Biochemist: The target is a SMODS and SLOG-associating 2TM effector domain-containing protein from Bradyrhizobium.

Target sequence: MNQQRIFWDELVTSRRDARYVDLYLARTELIDRCLKGFIAIAASSSIAGWAIIKEYSFVWAAVVAGSQVLQVVKEYLPYKTRLRALTVLSQDLNAISLSAENHWYKVCTGTLYDDDIHDLRFDLKQRKLAALQKAFPSAGLPQNKKLEERAERETLDYFAIYTREET

Starting minibinder: RRRRRRRRRERRRRIRRRRRKILEVLMKASFKSLKTIIDALIENLKNGGDPKKVIPEAYPAIKFVAIMIIFFIEMILEEEEFLEL

In silico complex, binder last:
Amino acid sequence: MNQQRIFWDELVTSRRDARYVDLYLARTELIDRCLKGFIAIAASSSIAGWAIIKEYSFVWAAVVAGSQVLQVVKEYLPYKTRLRALTVLSQDLNAISLSAENHWYKVCTGTLYDDDIHDLRFDLKQRKLAALQKAFPSAGLPQNKKLEERAERETLDYFAIYTREET
Amino acid sequence: RRRRRRRRRERRRRIRRRRRKILEVLMKASFKSLKTIIDALIENLKNGGDPKKVIPEAYPAIKFVAIMIIFFIEMILEEEEFLEL
Repeated sequence: MNQQRIFWDELVTSRRDARYVDLYLARTELIDRCLKGFIAIAASSSIAGWAIIKEYSFVWAAVVAGSQVLQVVKEYLPYKTRLRALTVLSQDLNAISLSAENHWYKVCTGTLYDDDIHDLRFDLKQRKLAALQKAFPSAGLPQNKKLEERAERETLDYFAIYTREET
Repeated sequence: RRRRRRRRRERRRRIRRRRRKILEVLMKASFKSLKTIIDALIENLKNGGDPKKVIPEAYPAIKFVAIMIIFFIEMILEEEEFLEL
């Protein structure tokens, strides 16, 4: 069992997890901004006038149709609390990922005993668990396949320098 | 232990019932939103609109609503994961 390999796997996983949360946070922020913008447009008193003007009747119809959908979603998705939790989690996971990357220098140079490498890996796992419990004490982080695949791809690209040097 | 496991099962059942109810309301809103666009299309055709011009002009509105509905269905399914545990 190679402790350096196990630590490397944890390092890659920690960055992937940090990247996933960053992407999920960015998507949640975009959705929040789009919902607020659309609600402001739908609340405009001039939008109803577009129904009479043939050139804009389908624009009016689309806005009314969208507002009918948003009335349901607005009551279901309280993004303000979720955005705060995701922001804190993103900061914590990025700090953990950076810490793991800093420790990798000592691990890969072979100056640490296997017990020391295990202790570092366990400390990173504990910090990650604490960050997740702080942000989402009763629920886990949701799984979005598209964002997971993107986070995995970006993480592999980030560490590609190490792989190319081996070639 | 047994009381804690029973409470977890009850919470999961409440979450699934809530999800199903929200999806039902979203589906009703989706039919209403599609009807709004179809009514606008029929009105343009009644007023002498050229079908070759009017029908393609309705397509972006229908696509917008369809994309919005699919997107929010995916979000509602993700919300179940937030509420589990």

Structural biologist: All structures and binding outcomes here are computed predictions, not measurements.

Biochemist: The first trial changes the binder's A to V at position 40, F to S at 82 and L to F at 85. On the target, the alanine touches F58, the phenylalanine R82, F136 and P142, and the leucine A139. What happens?

Structural biologist: The variant scores far below the starting design, with no reliable placement on the target. Losing the ring at 82 may loosen the binder's tail.

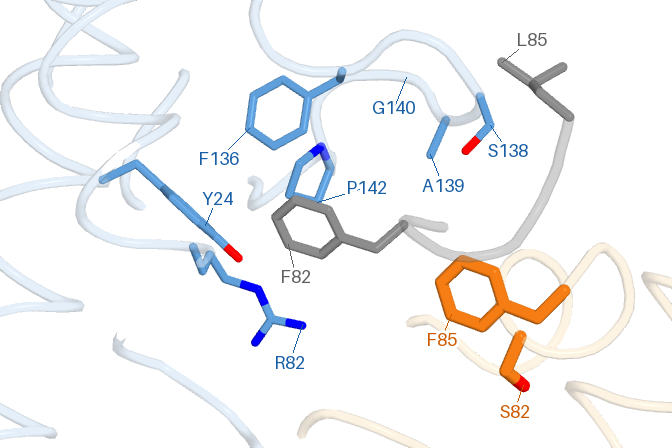
F to S at 82 and L to F at 85, overlaid on the earlier pose near target R82, A139 and P142, with old side chains gray, new ones orange and target residues blue. Here and below, any dashes link polar atoms that lie close in one sampled model; only those that persist from model to model count as bonds in the text.

Biochemist: What about L to E at position 41, I to K at 76 and E to D at 81? The leucine meets target F58, the isoleucine has no lasting contact, and the glutamate grazes the target loop around P142.

Structural biologist: The calculation strongly disfavors it, and the pose is uncertain. A charge against that aromatic ring could be costly.

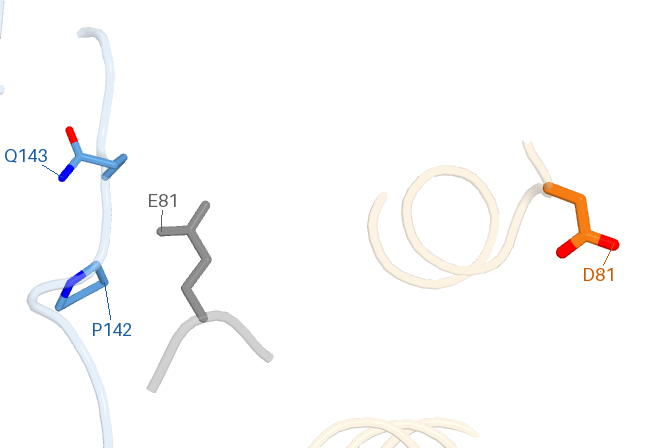
E to D at 81, overlaid on the earlier pose beside target P142 and Q143.

Biochemist: And E to G at position 81 with L to P at 85, both originally beside that target loop?

Structural biologist: It is predicted to bind more weakly. No dependable pose emerges, though both mutations could alter the tail's backbone.

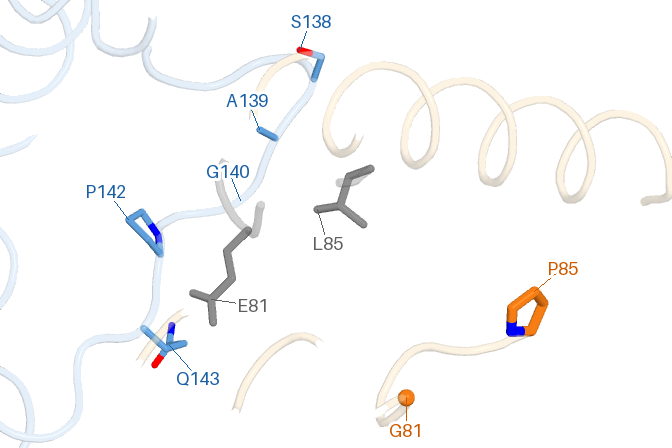
E to G at 81 and L to P at 85, overlaid on the earlier pose near target A139 and P142.

Biochemist: Next come E to D at position 57, A to M at 61 and E to D at 78. The first two sit by target F58; binder E78 hydrogen-bonds to target Y24 and pairs with target R27.

Structural biologist: The modelled interface deteriorates. Placement is unclear, but the shorter aspartate at 78 might not reach those partners.

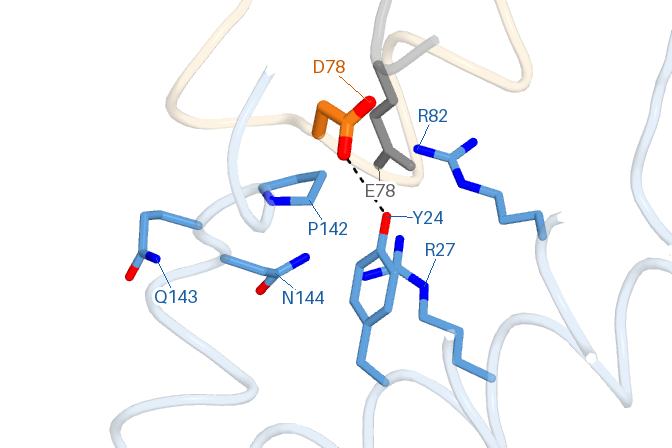
E to D at 78, with target Y24 and R27.

Biochemist: How about K to Q at position 32 and E to Q at 79? The lysine rests on target Q68, and the glutamate forms a salt bridge with target R82.

Structural biologist: That scores below the start, which remains the incumbent. The pose is unresolved, but a neutral amide cannot keep the salt bridge, which may matter.

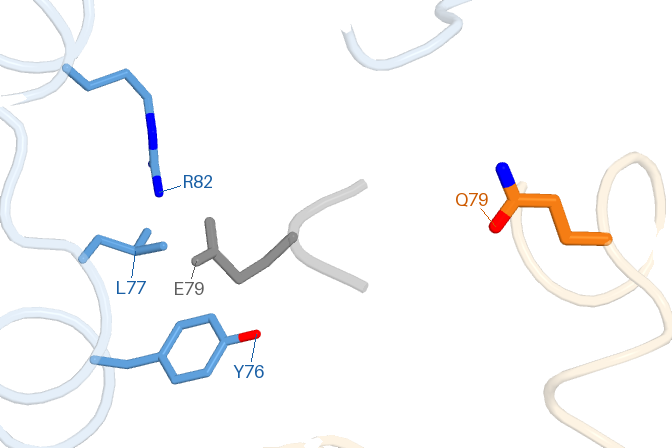
E to Q at 79, overlaid on the earlier pose near target R82.

Biochemist: Now take A to V at position 40, G to E at 49 and E to Q at 57. The alanine and glutamate touch target F58; the glycine has no regular partner.

Structural biologist: The modelled interface improves, making this the incumbent. Binder V40 spans target S57, F58, W60 and A61, binder E49 forms a salt bridge with target K54, and the glutamine stays on target F58. Fuller packing and charge pairing may both contribute.

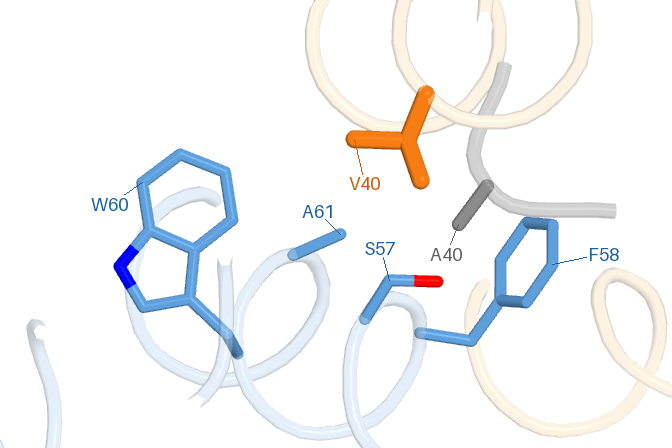
A to V at 40, with target S57, F58, W60 and A61.

Biochemist: What of M to Q at position 68 with E to Q at 79? The methionine lies on target G66, V69 and L70, while the glutamate pairs with target R82.

Structural biologist: Predicted binding is much weaker. Binder Q68 hydrogen-bonds to the backbone of target G66 but leaves target L70, and the salt bridge disappears. The new bond probably cannot repay those losses.

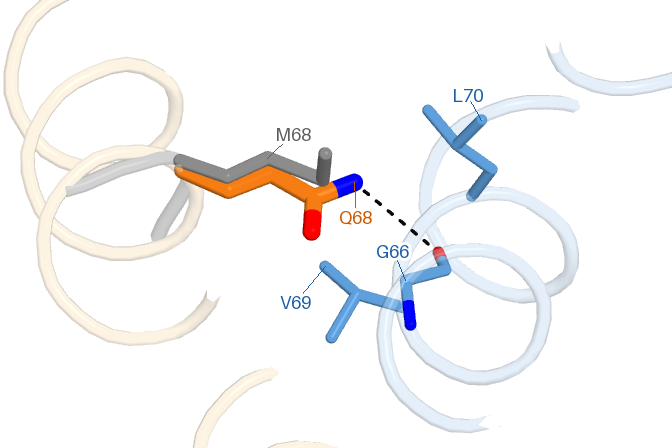
M to Q at 68, with target G66, V69 and L70.

Biochemist: Then V to G at position 25 and I to T at 69? The valine contacts target V72 and Y76; the isoleucine skims target V69.

Structural biologist: It scores about level, so the incumbent stays. The glycine only grazes target V72, but new hydrogen bonds from binder S33 to target A65 and Q68 may compensate.

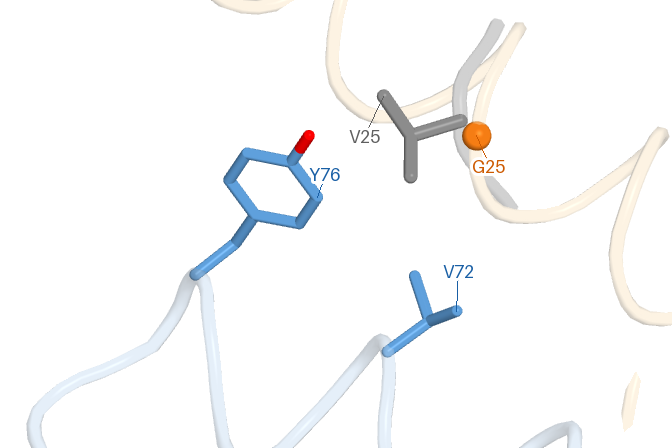
V to G at 25, with target V72 and Y76.

Biochemist: Consider F to V at position 72 and E to S at 81. The ring sits on target L70 and V73, and the glutamate now lacks a steady contact.

Structural biologist: The calculation favors this pair, and it carries forward. The valine nestles among target V69, L70, V72 and V73, while the serine meets target P142. A compact hydrophobic residue may fit that helix better.

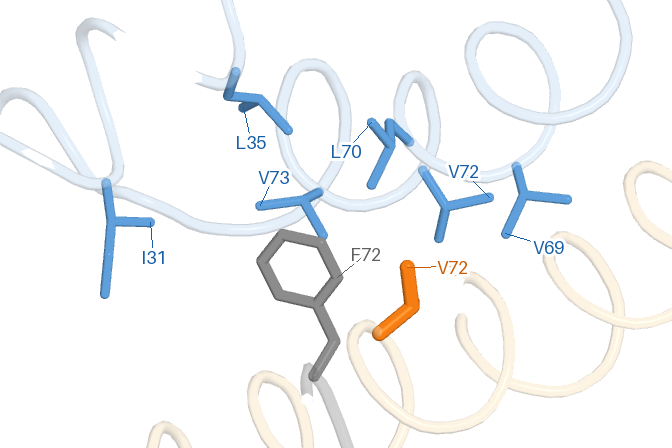
F to V at 72, with target V69, L70, V72 and V73.

Biochemist: And M to F at position 68 with L to K at 83? The methionine touches target V69 and L70; the leucine brushes target S138 and A139.

Structural biologist: The prediction is essentially unchanged, and neither is kept. The ring reaches target F38, G66 and L70, apparently exchanging one hydrophobic fit for another. The lysine hardly engages.

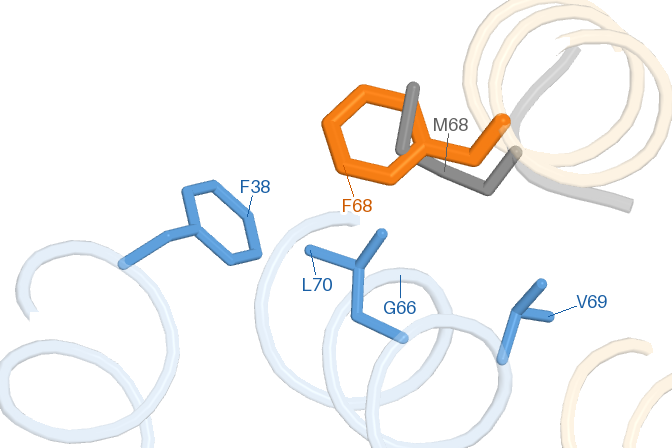
M to F at 68, with target F38, G66 and L70.

Biochemist: What about L to R at position 83 and L to F at 85? The first leucine only brushes the target loop, and the second has no stable partner.

Structural biologist: This is predicted to bind more tightly and becomes the incumbent. Binder R83 forms salt bridges with target D17 and E148, lies against target Y20 and pairs its backbone with target L141. Binder F85 settles against target D17, V21, L132 and L141. Together they plausibly anchor the tail.

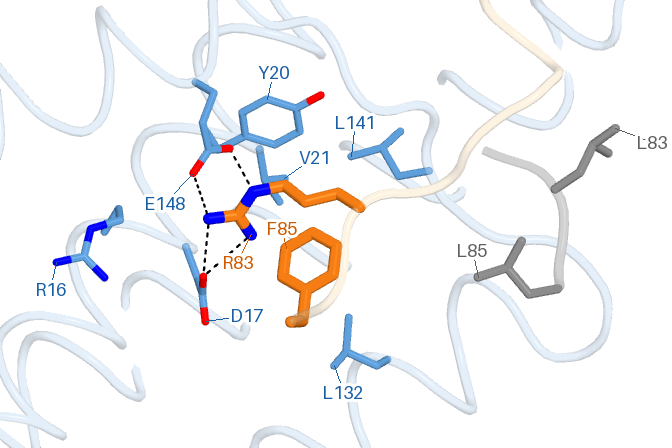
L to R at 83 and L to F at 85 near target D17, V21, L141 and E148, with the old binder overlaid on the new pose.

Biochemist: Next are V to G at position 25, S to G at 33 and M to L at 75. On the target, the valine touches Y76, the serine A65 and Q68, and the methionine I31, V73 and Y79.

Structural biologist: It scores above the incumbent and replaces it. The leucine retains target I31 and V73, and the glycines make little contact. Binder K21, T36 and M68 gain target Y76, W60 and V69, respectively. Smaller residues may let the helices settle, though no single mutation can take the credit.

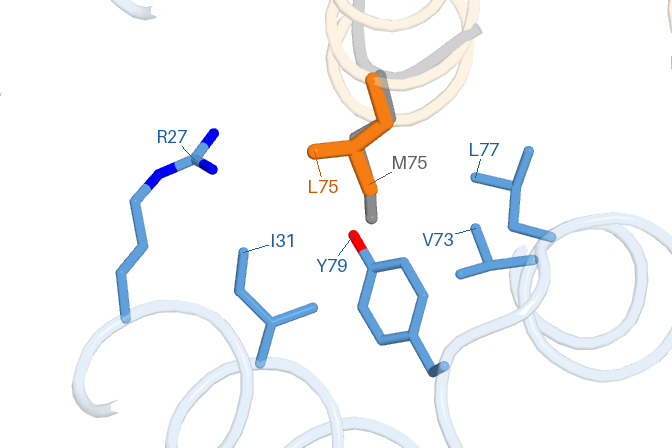
M to L at 75, with target I31, V73 and Y79.

Biochemist: How do S to N at position 30, A to I at 58 and A to M at 61 fare? The serine grazes target V69, and the alanines meet target F58 and A62.

Structural biologist: They are disfavored by the calculation. The isoleucine and methionine both touch target F58 while binder L41 loses it, suggesting crowding.

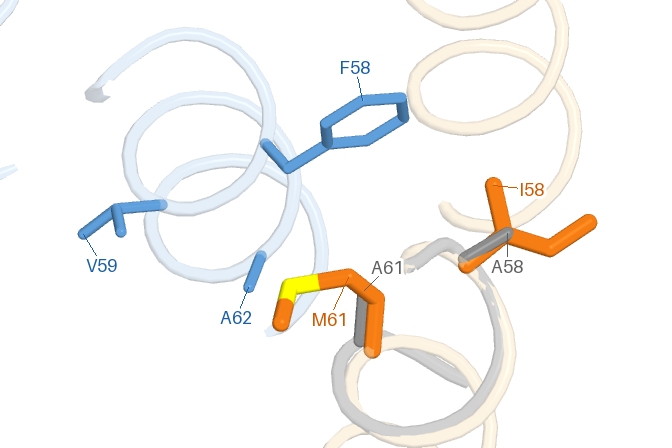
A to I at 58 and A to M at 61, with target F58 and A62.

Biochemist: And E to D at position 79 with F to I at 82? The glutamate pairs with target R82; the ring covers target G140, L141 and P142.

Structural biologist: The calculation has no real preference, so the incumbent stands. Aspartate preserves the salt bridge, suggesting that charge matters more than length. Isoleucine keeps only target G140.

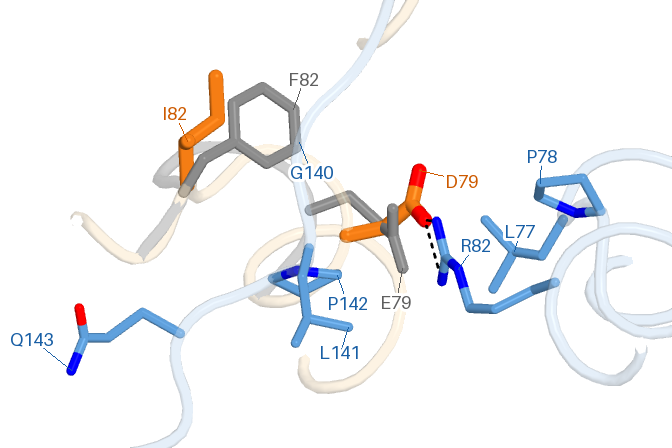
E to D at 79 and F to I at 82, with target R82, G140 and P142.

Biochemist: Take F to D at position 64, V to I at 65 and E to K at 79. On the target, the phenylalanine contacts F38 and A62, the valine A65, and the glutamate R82.

Structural biologist: The modelled interface deteriorates sharply. The isoleucine adds target A62, but the aspartate disengages, and the lysine trades the salt bridge for a backbone hydrogen bond with target Q143. Lost aromatic packing and charge reversal are both plausible causes.

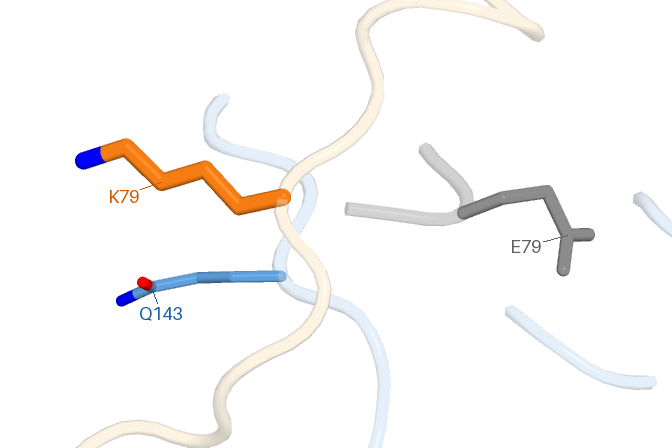
E to K at 79 beside target Q143, with the old binder overlaid on the new pose.

Biochemist: What about I to A at position 22, M to K at 27 and K to R at 32? The isoleucine touches target Y76, the methionine nothing consistently, and the lysine target Q68.

Structural biologist: Predicted binding holds about steady, and the incumbent remains. The alanine still reaches target Y76 and position 27 stays unengaged, perhaps explaining the tolerance. The arginine only skims target Q68.

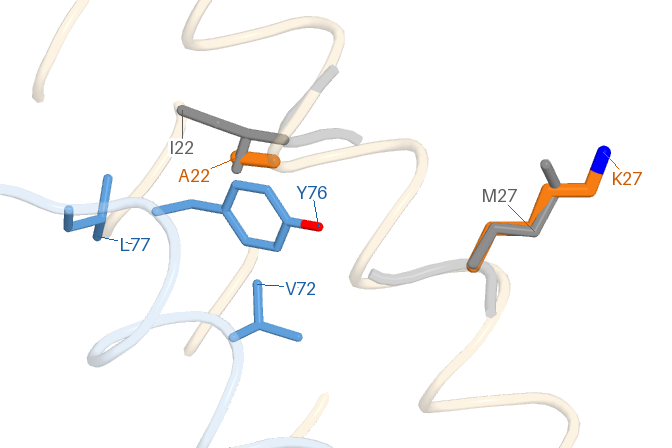
I to A at 22 and M to K at 27, with target V72 and Y76.

Biochemist: And R to Y at position 18, L to F at 41 and L to K at 75? The arginine hydrogen-bonds to target Y76's backbone; the first leucine meets target F58, the second target I31 and V73.

Structural biologist: It scores below the incumbent. Both aromatics preserve the old contacts, but the lysine leaves target I31 and approaches positively charged target R27. Repulsion may explain why the tail loses bonds to target D17 and Q143.

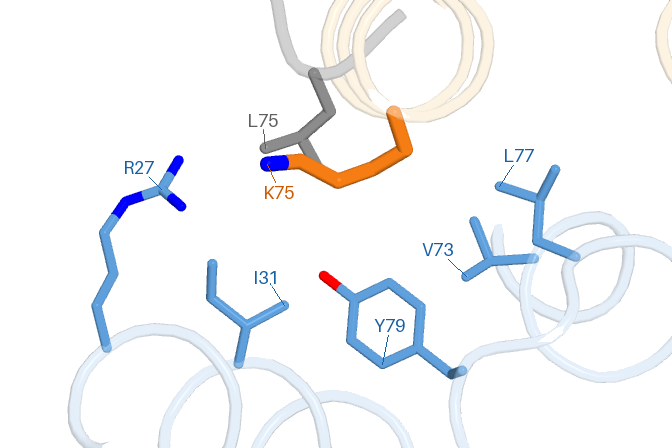
L to K at 75, with target R27, I31 and V73.

Biochemist: Which design is best overall?

Structural biologist: The one from the trial that introduces L75 with G25 and G33, also carrying V40, E49, Q57, V72, S81, R83 and F85. It scores far above the start, with a confidently predicted interface.

Final sequence: RRRRRRRRRERRRRIRRRRRKILEGLMKASFKGLKTIIDVLIENLKNGEDPKKVIPQAYPAIKFVAIMIIFVIELILEEESFREF

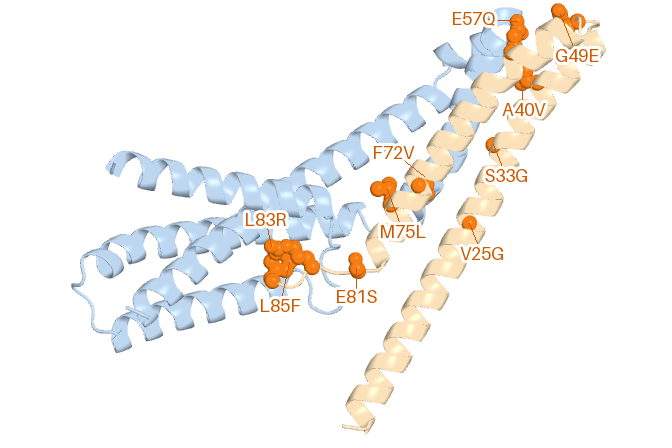
The final complex, with the target pale blue, the binder pale orange and side chains that differ from the start as orange spheres.

Biochemist: So what does this target want from a binder?

Structural biologist: Since mutations come in groups, individual preferences are inferences. Along the binder's helices, the predictions favor modest hydrophobic side chains: V40 and L41 around target F58, valine at 72 against target V69 and V73, and L75 on target I31. Binder positions 64 and 68 suit larger nonpolar residues, while 25, 33, 58 and 61 suit small ones.

Around that core, they favor complementary charges: acids at binder 49, 78 and 79 facing target K54, R27 and R82, and arginine at 83 facing target D17 and E148, alongside an aromatic at 85. They disfavor designs that put charged or polar residues at binder 41, 64, 68 or 75, add bulk at 58 and 61, or remove the negative charge at 79.